Mutating a minibinder against the protease inhibitor Inh

The target was the protease inhibitor Inh from Wenxinia saemankumensis.

Target sequence: MIVPPEPVELEAGLPFMGSWDCDGMARMTFRPDGYDQGGVVLTYAQLEEIVPGRMWGIVMTDGYVVTVEADGSDWLTWHSPQSGDTFRCRRIEEG

Starting minibinder sequence: RERRRFLLRGFSKESLRELEREFARKLREFLEELRREGDGPEIREVDVDLDEDNGEITITFEFDDDASEEDLWRIFRFILLIIAEFIRELARRQ

The two are predicted to dock like this:
């Protein structure tokens, strides 16, 4: 029987954790247990560190792919290799 | 010399055997295409290992020298897309 991968939980201390305003387009939230893209919640299948401490690739359990590059604590470059979209995101405080 | 590993988890034994065969073939074709272009990273070896008991696939790359950030990006981007395509293919077969 072929089944999809089980979700994994990511470390809360990763630099891309938290909420981000991406070019005014959507709010992206990375939590240890899931990724919220504009109200659509996905779970993680895989995390790869592309450039140590700075750039990661994230594969979701439905096959959606996001890469993120941290630029200090306040900025994140979000990219989808599948759509080709790239957004510059600014950290949002939730509270 | 640099060694990078991808660990894929959460697959059944049947899924892992199919993925391992398809990953190995597609991965080698991609790496050969990079070599033919002449500006790709110098990869010494690629190994795909199946751990059926833990439901894991490990893909290991060994580079002759330190890979540049651009080279790592090209390889990782391709690997991420292969993984994503297999996940979608598995979902389609359900």
């Amino acid at each position: 029987m072929i089944v999809p991968p089980e979700p994994v939980e990511l470390e809360a201390g990763l630099p891309f954790m938290g909420s981000w305003d991406c070019d005014g387009m959507a709010r992206m939230t990375f939590r240890p247990d899931g990724y919220d893209q504009g109200g659509v919640v996905l779970t993680y299948a895989q995390l790869e560190e592309i450039v140590p401490g700075r750039m990661w690739g994230i594969v979701m359990t439905d096959g959606y792919v996001v890469t993120v590059e941290a630029d200090g604590s306040d900025w994140l470059t979000w990219h989808s290799p599948q759509s080709g979209d790239t957004f510059r995101c600014r950290r949002i405080e939730e509270g | 010399r640099e060694r990078r590993r991808f660990l894929l988890r959460g697959f059944s034994k049947e899924s892992l055997r199919e993925l391992e065969r398809e990953f190995a073939r597609k991965l080698r074709e991609f790496l050969e295409e990079l070599r033919r272009e002449g500006d790709g990273p110098e990869i010494r070896e690629v190994d795909v290992d199946l751990d059926e008991d833990n439901g894991e696939i490990t893909i290991t790359f060994e580079f002759d020298d330190d890979a540049s950030e651009e080279d790592l990006w090209r390889i990782f981007r391709f690997i991420l897309l292969i993984i994503a395509e297999f996940i979608r293919e598995l979902a389609r077969r359900q």

All structures and outcomes described here came from computation, and none was measured by experiment.

Variant 1. We begin with R88F, in the binder's second helix, where Arg88 rested against the target's Gly63. Set against the running best, at this point the starting design, the variant was at a large disadvantage in predicted binding and was dropped. It could not be placed reliably on the target, so its contacts were unknown. Perhaps a rigid aromatic ring did not fit where a flexible, charged side chain had.

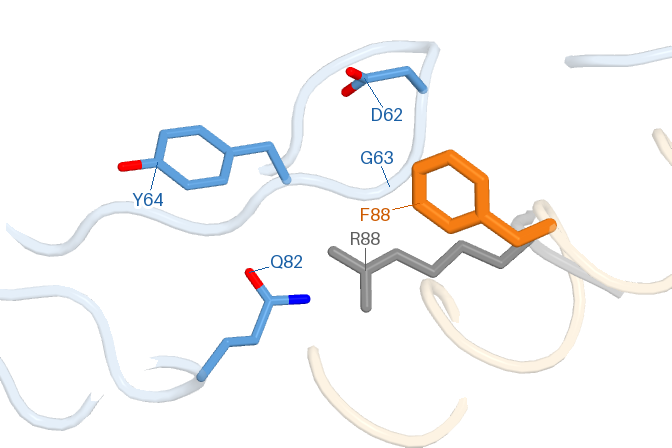
R88F laid onto the earlier design's pose, with the old side chain in gray, the new one in orange, and target residues Asp62, Gly63, Tyr64 and Gln82 in blue. Each close-up shows one of several predicted models, with close polar atoms joined by dashes; the description keeps to bonds found in a majority of the models.

Variant 2. L72I changed an earlier position in the same helix, where Leu72 only grazed the target's Ile50. Applied to the running best, it was about neutral for predicted binding and was not kept. Ile72 grazed the same residue. Elsewhere, binder Glu14 settled against target Met1, while binder Leu81 left target Gln82. So marginal a position probably had little reason to prefer one isomer over the other.

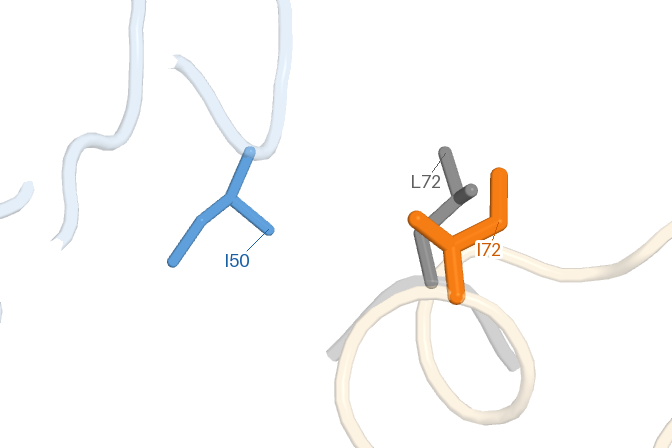
L72I beside the target's Ile50.

Variant 3. E14M takes us to the binder's first helix, where Glu14 lay just within reach of the target's Met1. Relative to the running best, the mutation made the modelled interaction weaker, so glutamate stayed. Met14 came no more firmly into contact. It seems the binder gave up a charged, well-solvated group and received no hydrophobic packing in return.

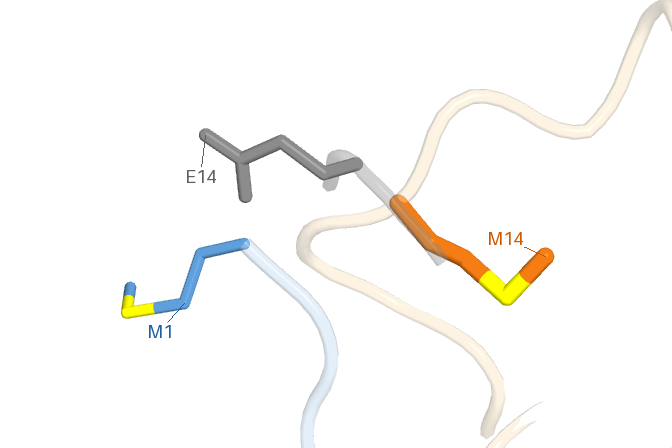
E14M near the target's Met1.

Variant 4. F6I altered the binder's first strand, where Phe6 lay against the target's Glu48. Following this mutation, predicted binding was enhanced, and the variant became the running best. Ile6 lay against the same glutamate, so the contacts alone did not explain the gain. One possibility is that isoleucine, which branches at its beta carbon and favors extended backbones, steadied the strand.

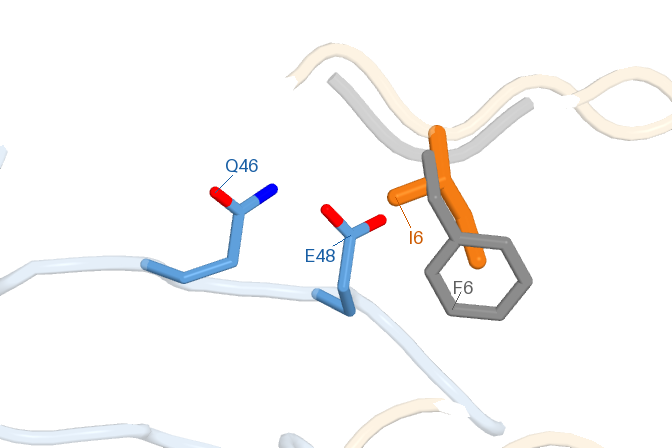
F6I with the target's Gln46 and Glu48.

Variant 5. F76R replaced a ring in the binder's second helix that touched the target's Glu48 and Ile50. The binder carrying it was predicted to underperform the running best and was set aside. Arg76 still touched target Ile50 and also hydrogen-bonded to its backbone. Binder Arg4, however, lost its own bond to that backbone and formed a salt bridge with target Glu48, which binder Ile6 no longer contacted. At target Val51, binder Trp73 took over from binder Glu69. The new polar contacts probably did not repay the loss of the ring and the disturbance to its neighbors.

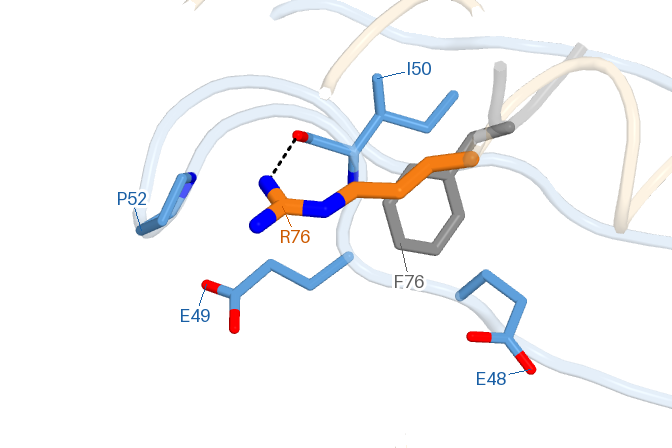
F76R with the target's Glu48, Glu49, Ile50 and Pro52.

Variant 6. E14Y returned to the binder's Glu14, which in the current running best hydrogen-bonded to the backbone of target Met1. In predicted binding, the advantage went by a wide margin to the running best, which stayed in place. Tyr14 found no lasting partner. The binder also lost the packing of Leu8 on target Gln46 and of Phe11 on target Pro5, along with the backbone bond from its Gly10 to target Glu6. Together with E14M, this suggested that larger, uncharged side chains suited the position less well than glutamate, with the bulky ring also unsettling the nearby loop.

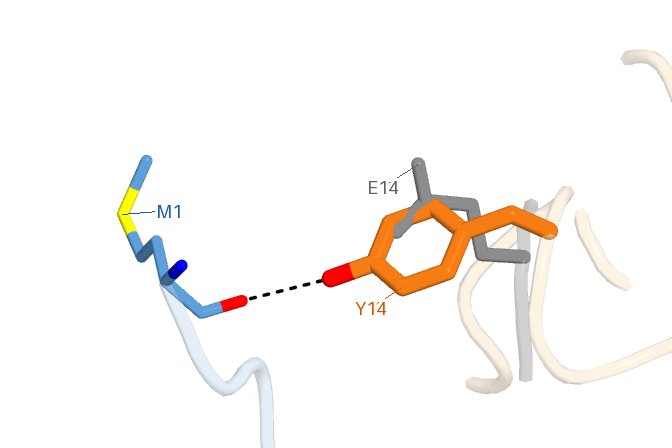
E14Y near the target's Met1.

Variant 7. S15Q+A91L changed both binder helices. Ser15, in the first, only brushed the target's Ile2 and Val3, and Ala91, in the second, had no consistent contact. Applied to the running best, the pair favored predicted binding and was carried forward with F6I. Gln15 hydrogen-bonded to the backbone of target Val3, and Leu91 packed against target Pro4 and Asp62, although binder Glu14 lost its bond to target Met1. Both longer side chains plausibly bridged gaps near the target's N-terminal segment, but neither was tried alone, so the credit belongs to the pair.

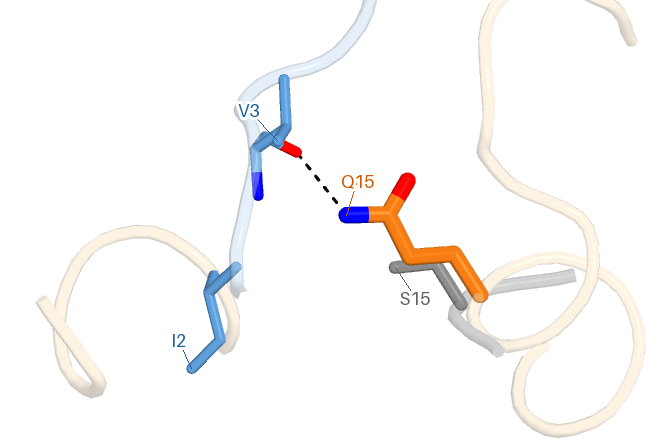
S15Q with the target's Ile2 and Val3.

Variant 8. E69D shortened Glu69, in the binder's second helix, which leaned on the target's Val51 and formed a salt bridge with its Arg54. Relative to the running best, the computed interaction was neither clearly stronger nor weaker, and glutamate was retained. Asp69 kept both contacts. Farther away, binder Arg88 gained a hydrogen bond to the backbone of target Gly63, and binder Leu8 slipped off target Gln46. Apparently an acid of either length could reach the target's arginine.

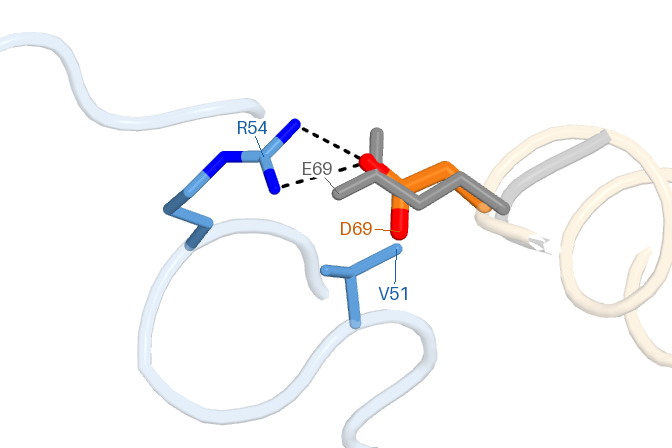
E69D with the target's Val51 and Arg54.

Variant 9. R5N+R88L replaced two lightly engaged binder arginines: Arg5, in the first strand near target Glu48, and Arg88, now only skimming target Asp62, Gly63 and Gln82. Following these mutations, predicted binding was sharply reduced, and both were discarded. Asn5 remained at the fringe and Leu88 packed against target Gly63, but the backbone bond between binder Gly10 and target Glu6 disappeared. Each arginine had sat near an acidic target residue, so lost electrostatic attraction is a reasonable guess. That would also fit R88F, although the two mutations here could not be separated.

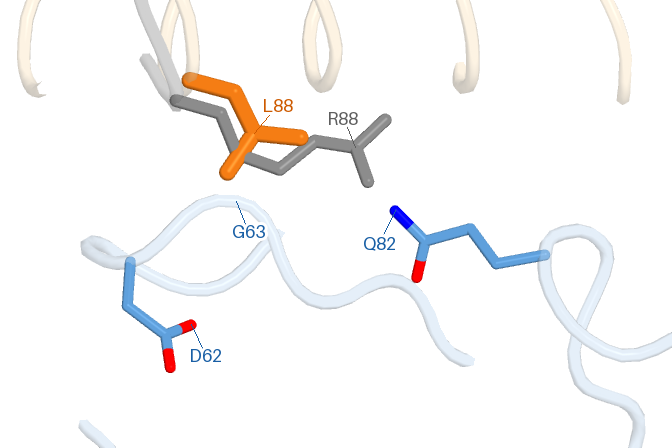
R88L with the target's Asp62, Gly63 and Gln82.

Variant 10. Q15W replaced the binder's recently acquired Gln15, which hydrogen-bonded to the backbone of target Val3. The binder with this mutation fell short of the running best in modelled binding, so glutamine stayed. Trp15 lay against target Ile2, and the hydrogen bond was gone. Along this stretch of the target, a polar link to the backbone seemed to be worth more than added hydrophobic bulk.

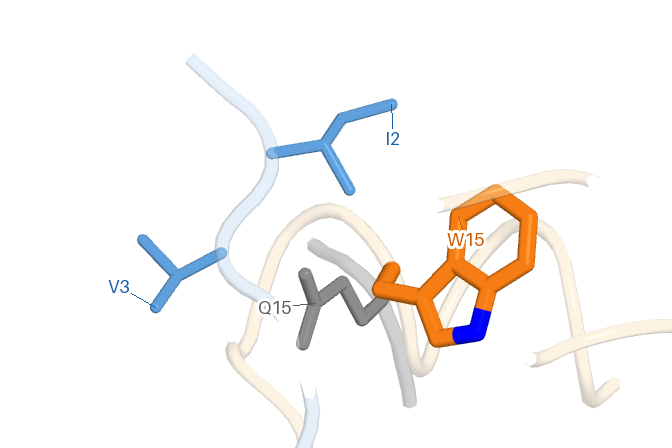
Q15W with the target's Ile2 and Val3.

Variant 11. L7M+L80I changed two binder leucines. Leu7, in the first strand, hydrogen-bonded through its backbone to target Gln46, and Leu80, in the second helix, sat among target Glu48, Gly57, Val59 and Val65. The predicted comparison went heavily in favor of the running best, and the pair was dropped. Met7 scarcely reached target Gln46, while Ile80 kept the old partners and added target Ile50, as did binder Trp73. Meanwhile binder Arg4 lost its bond to that residue's backbone, binder Phe76 left target Glu48, and binder Leu81 left target Gln82. Beta branching at position 80 may have shifted the helix on the target's strands, though this variant alone could not assign the blame.

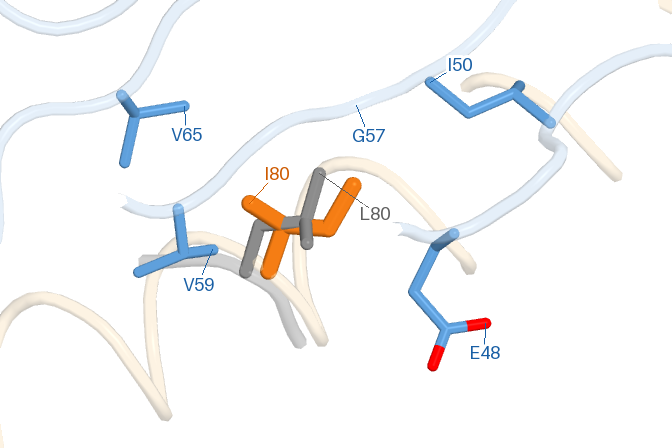
L80I among the target's Glu48, Ile50, Gly57, Val59 and Val65.

Variant 12. W73A removed an indole ring in the binder's second helix that rested on the target's Thr67 and His79. Relative to the running best, it made the predicted interaction weaker, and tryptophan was kept. Ala73 made only faint contact with target Ile50 and Met55. At the other end of the site, binder Gln15 gained packing on target Val3 and binder Leu90 lost target Ile2. Most likely a methyl group could not cover the surface that the ring had buried.

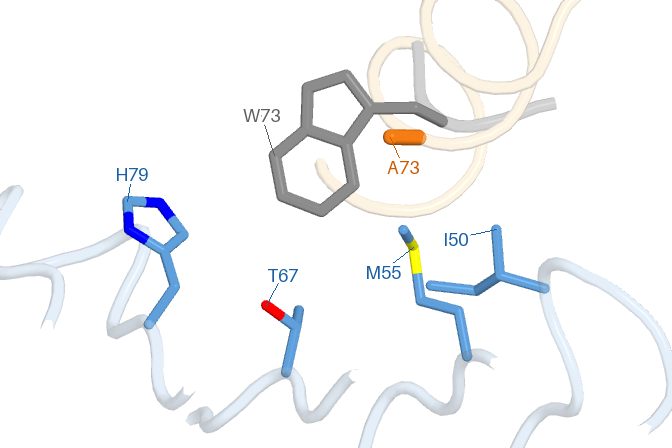
W73A with the target's Ile50, Met55, Thr67 and His79.

Variant 13. I6M+L7R changed neighbors in the binder's first strand, where Ile6 touched target Glu48 and the Leu7 backbone bonded to target Gln46. With both mutations, computed binding was greatly reduced, and the running best stood. Met6 kept its contact, but Arg7 lost the hydrogen bond. Binder Trp73 gained target Ile50, while binder Gly10, Gln15 and Leu90 lost their respective links to target Glu6, Val3 and Ile2. Disturbing the strand may have loosened the hold on the target's N-terminal segment, and either mutation could have been responsible.

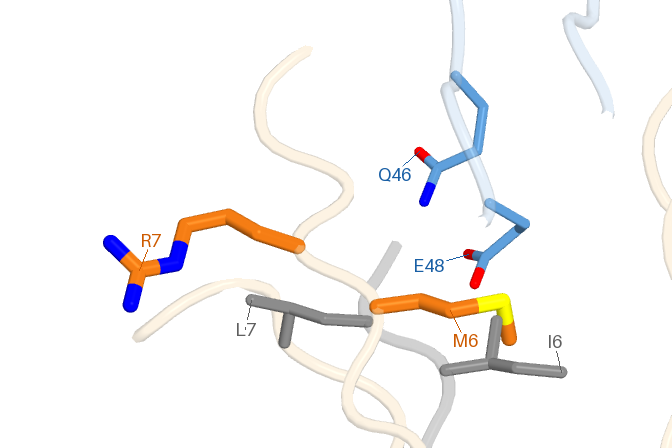
I6M+L7R with the target's Gln46 and Glu48.

Variant 14. L7M now came alone, at the binder leucine whose backbone bonded to target Gln46. Following the mutation, predicted binding was essentially unaltered, and leucine remained. Met7 preserved the bond, as one might expect of a main-chain contact when the side chain stays hydrophobic. Looking back, this pointed to L80I, by itself or in combination, as the likely source of the large loss in variant 11.

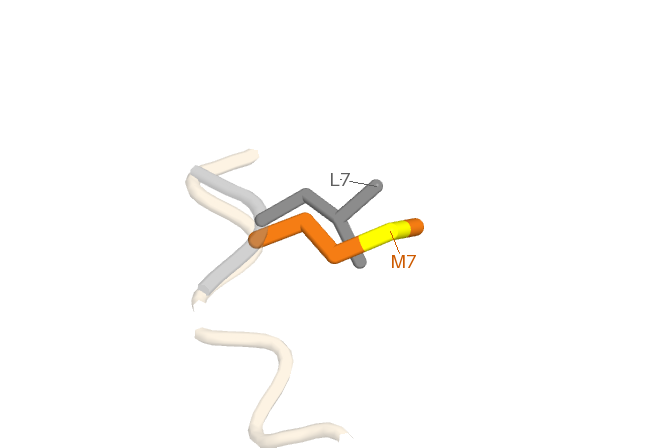
L7M, with no target residue close enough to be drawn.

Variant 15. R4W replaced Arg4, in the binder's first strand, which hydrogen-bonded to the backbone of target Glu49 and Ile50. This binder was predicted to underperform the running best by a wide margin and was rejected. Trp4 made no stable contact. Binder Trp73 and Arg77 picked up target Ile50 and His79, respectively, but binder Leu8, Gly10 and Ile87 lost target Gln46, Glu6 and Asp62. Arginine probably anchored the strand by donating hydrogen bonds to exposed carbonyls, with a reach and geometry that tryptophan could not reproduce.

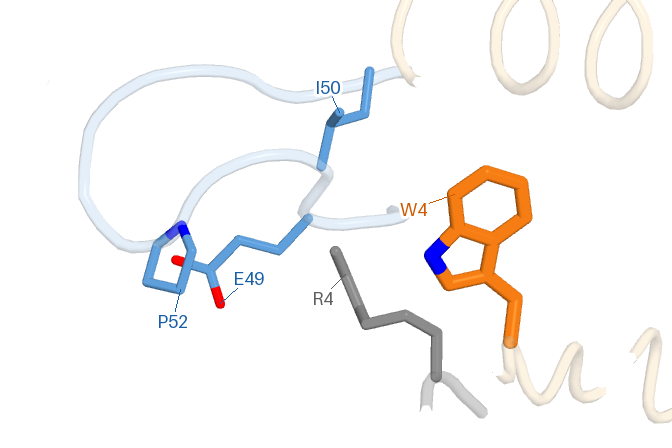
R4W with the target's Glu49, Ile50 and Pro52.

Variant 16. A84N+R88N altered successive turns of the binder's second helix. Ala84 sat against target Gly63, and Arg88 lightly touched target Asp62, Gly63 and Gln82. Against this variant, the running best held a large advantage in predicted binding and was retained. No dependable binding pose emerged, so there were no new contacts to interpret. Asparagine may have crowded the close approach to the glycine, but losing Arg88 could have been enough, since every variant lacking it fared far worse.

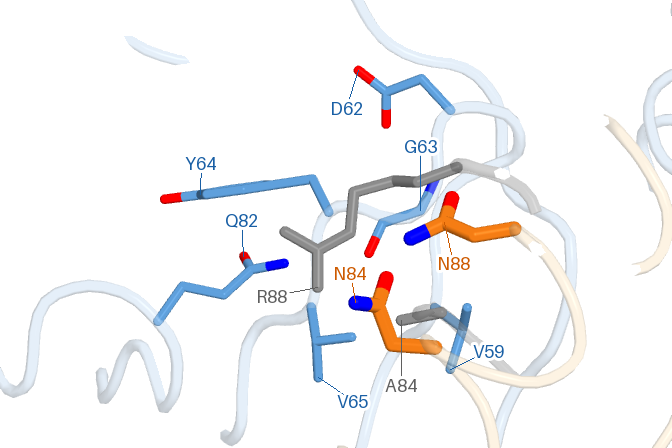
A84N+R88N with the target's Val59, Asp62, Gly63, Tyr64, Val65 and Gln82.

Variant 17. L8I changed Leu8, in the binder's first strand, which lay against the target's Gln46. Applied to the running best, it favored predicted binding and was adopted. Ile8 itself only brushed that glutamine, but binder Ile83 now packed against it, while binder Leu90 lost target Ile2. As with F6I, a beta-branched residue may have suited the strand, and here it may also have let the second helix settle closer.

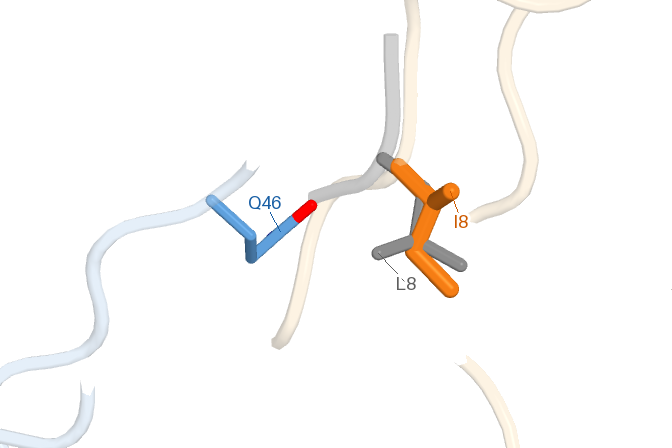
L8I beside the target's Gln46.

That variant, carrying F6I+L8I+S15Q+A91L, was the overall best. Its predicted binding was far better than that of the starting design, and its interface was modelled with confidence.

Final sequence: RERRRILIRGFSKEQLRELEREFARKLREFLEELRREGDGPEIREVDVDLDEDNGEITITFEFDDDASEEDLWRIFRFILLIIAEFIRELLRRQ

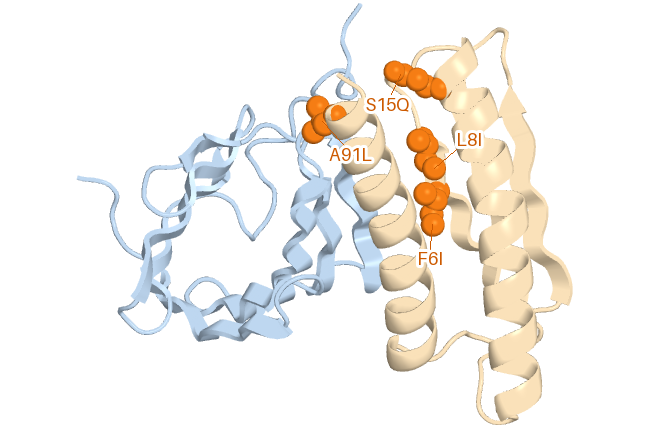
The whole final complex, with the target in pale blue, the binder in pale orange, and the side chains that differ from the start as orange spheres.

So what does this target want from a binder? The predictions favored a helix laying hydrophobic side chains across the target's strands: a large ring at binder position 73 for target Thr67 and His79, phenylalanine at 76 for target Glu48 and Ile50, and probably leucine rather than isoleucine at 80 for target Gly57 and Val59. At one end, either acidic residue at binder position 69 paired with target Arg54. At the other, the binder's small Ala84, hydrophobic Ile87 and positively charged Arg88 met the target around Gly63.

Alongside the helix, the predictions favored a binder strand with Arg4 bonded to the backbone of target Glu49 and Ile50, isoleucines at 6 and 8, and leucine or methionine at 7, whose backbone bonded to target Gln46. The binder's Gly10 and Phe11 held the target's N-terminal segment. Near that segment, glutamate was preferred at binder position 14, and Gln15 and Leu91 helped as a pair, although the Gln15 hydrogen bond was not evident in the final model.

The predictions argued against replacing the binder's Arg4 or Arg88, cutting its Trp73 down to alanine, putting arginine at 76, or adding hydrophobic bulk at 14 or 15. They also favored judging the interface as a whole, because several variants gained a contact at the mutated position, lost others elsewhere and fared worse.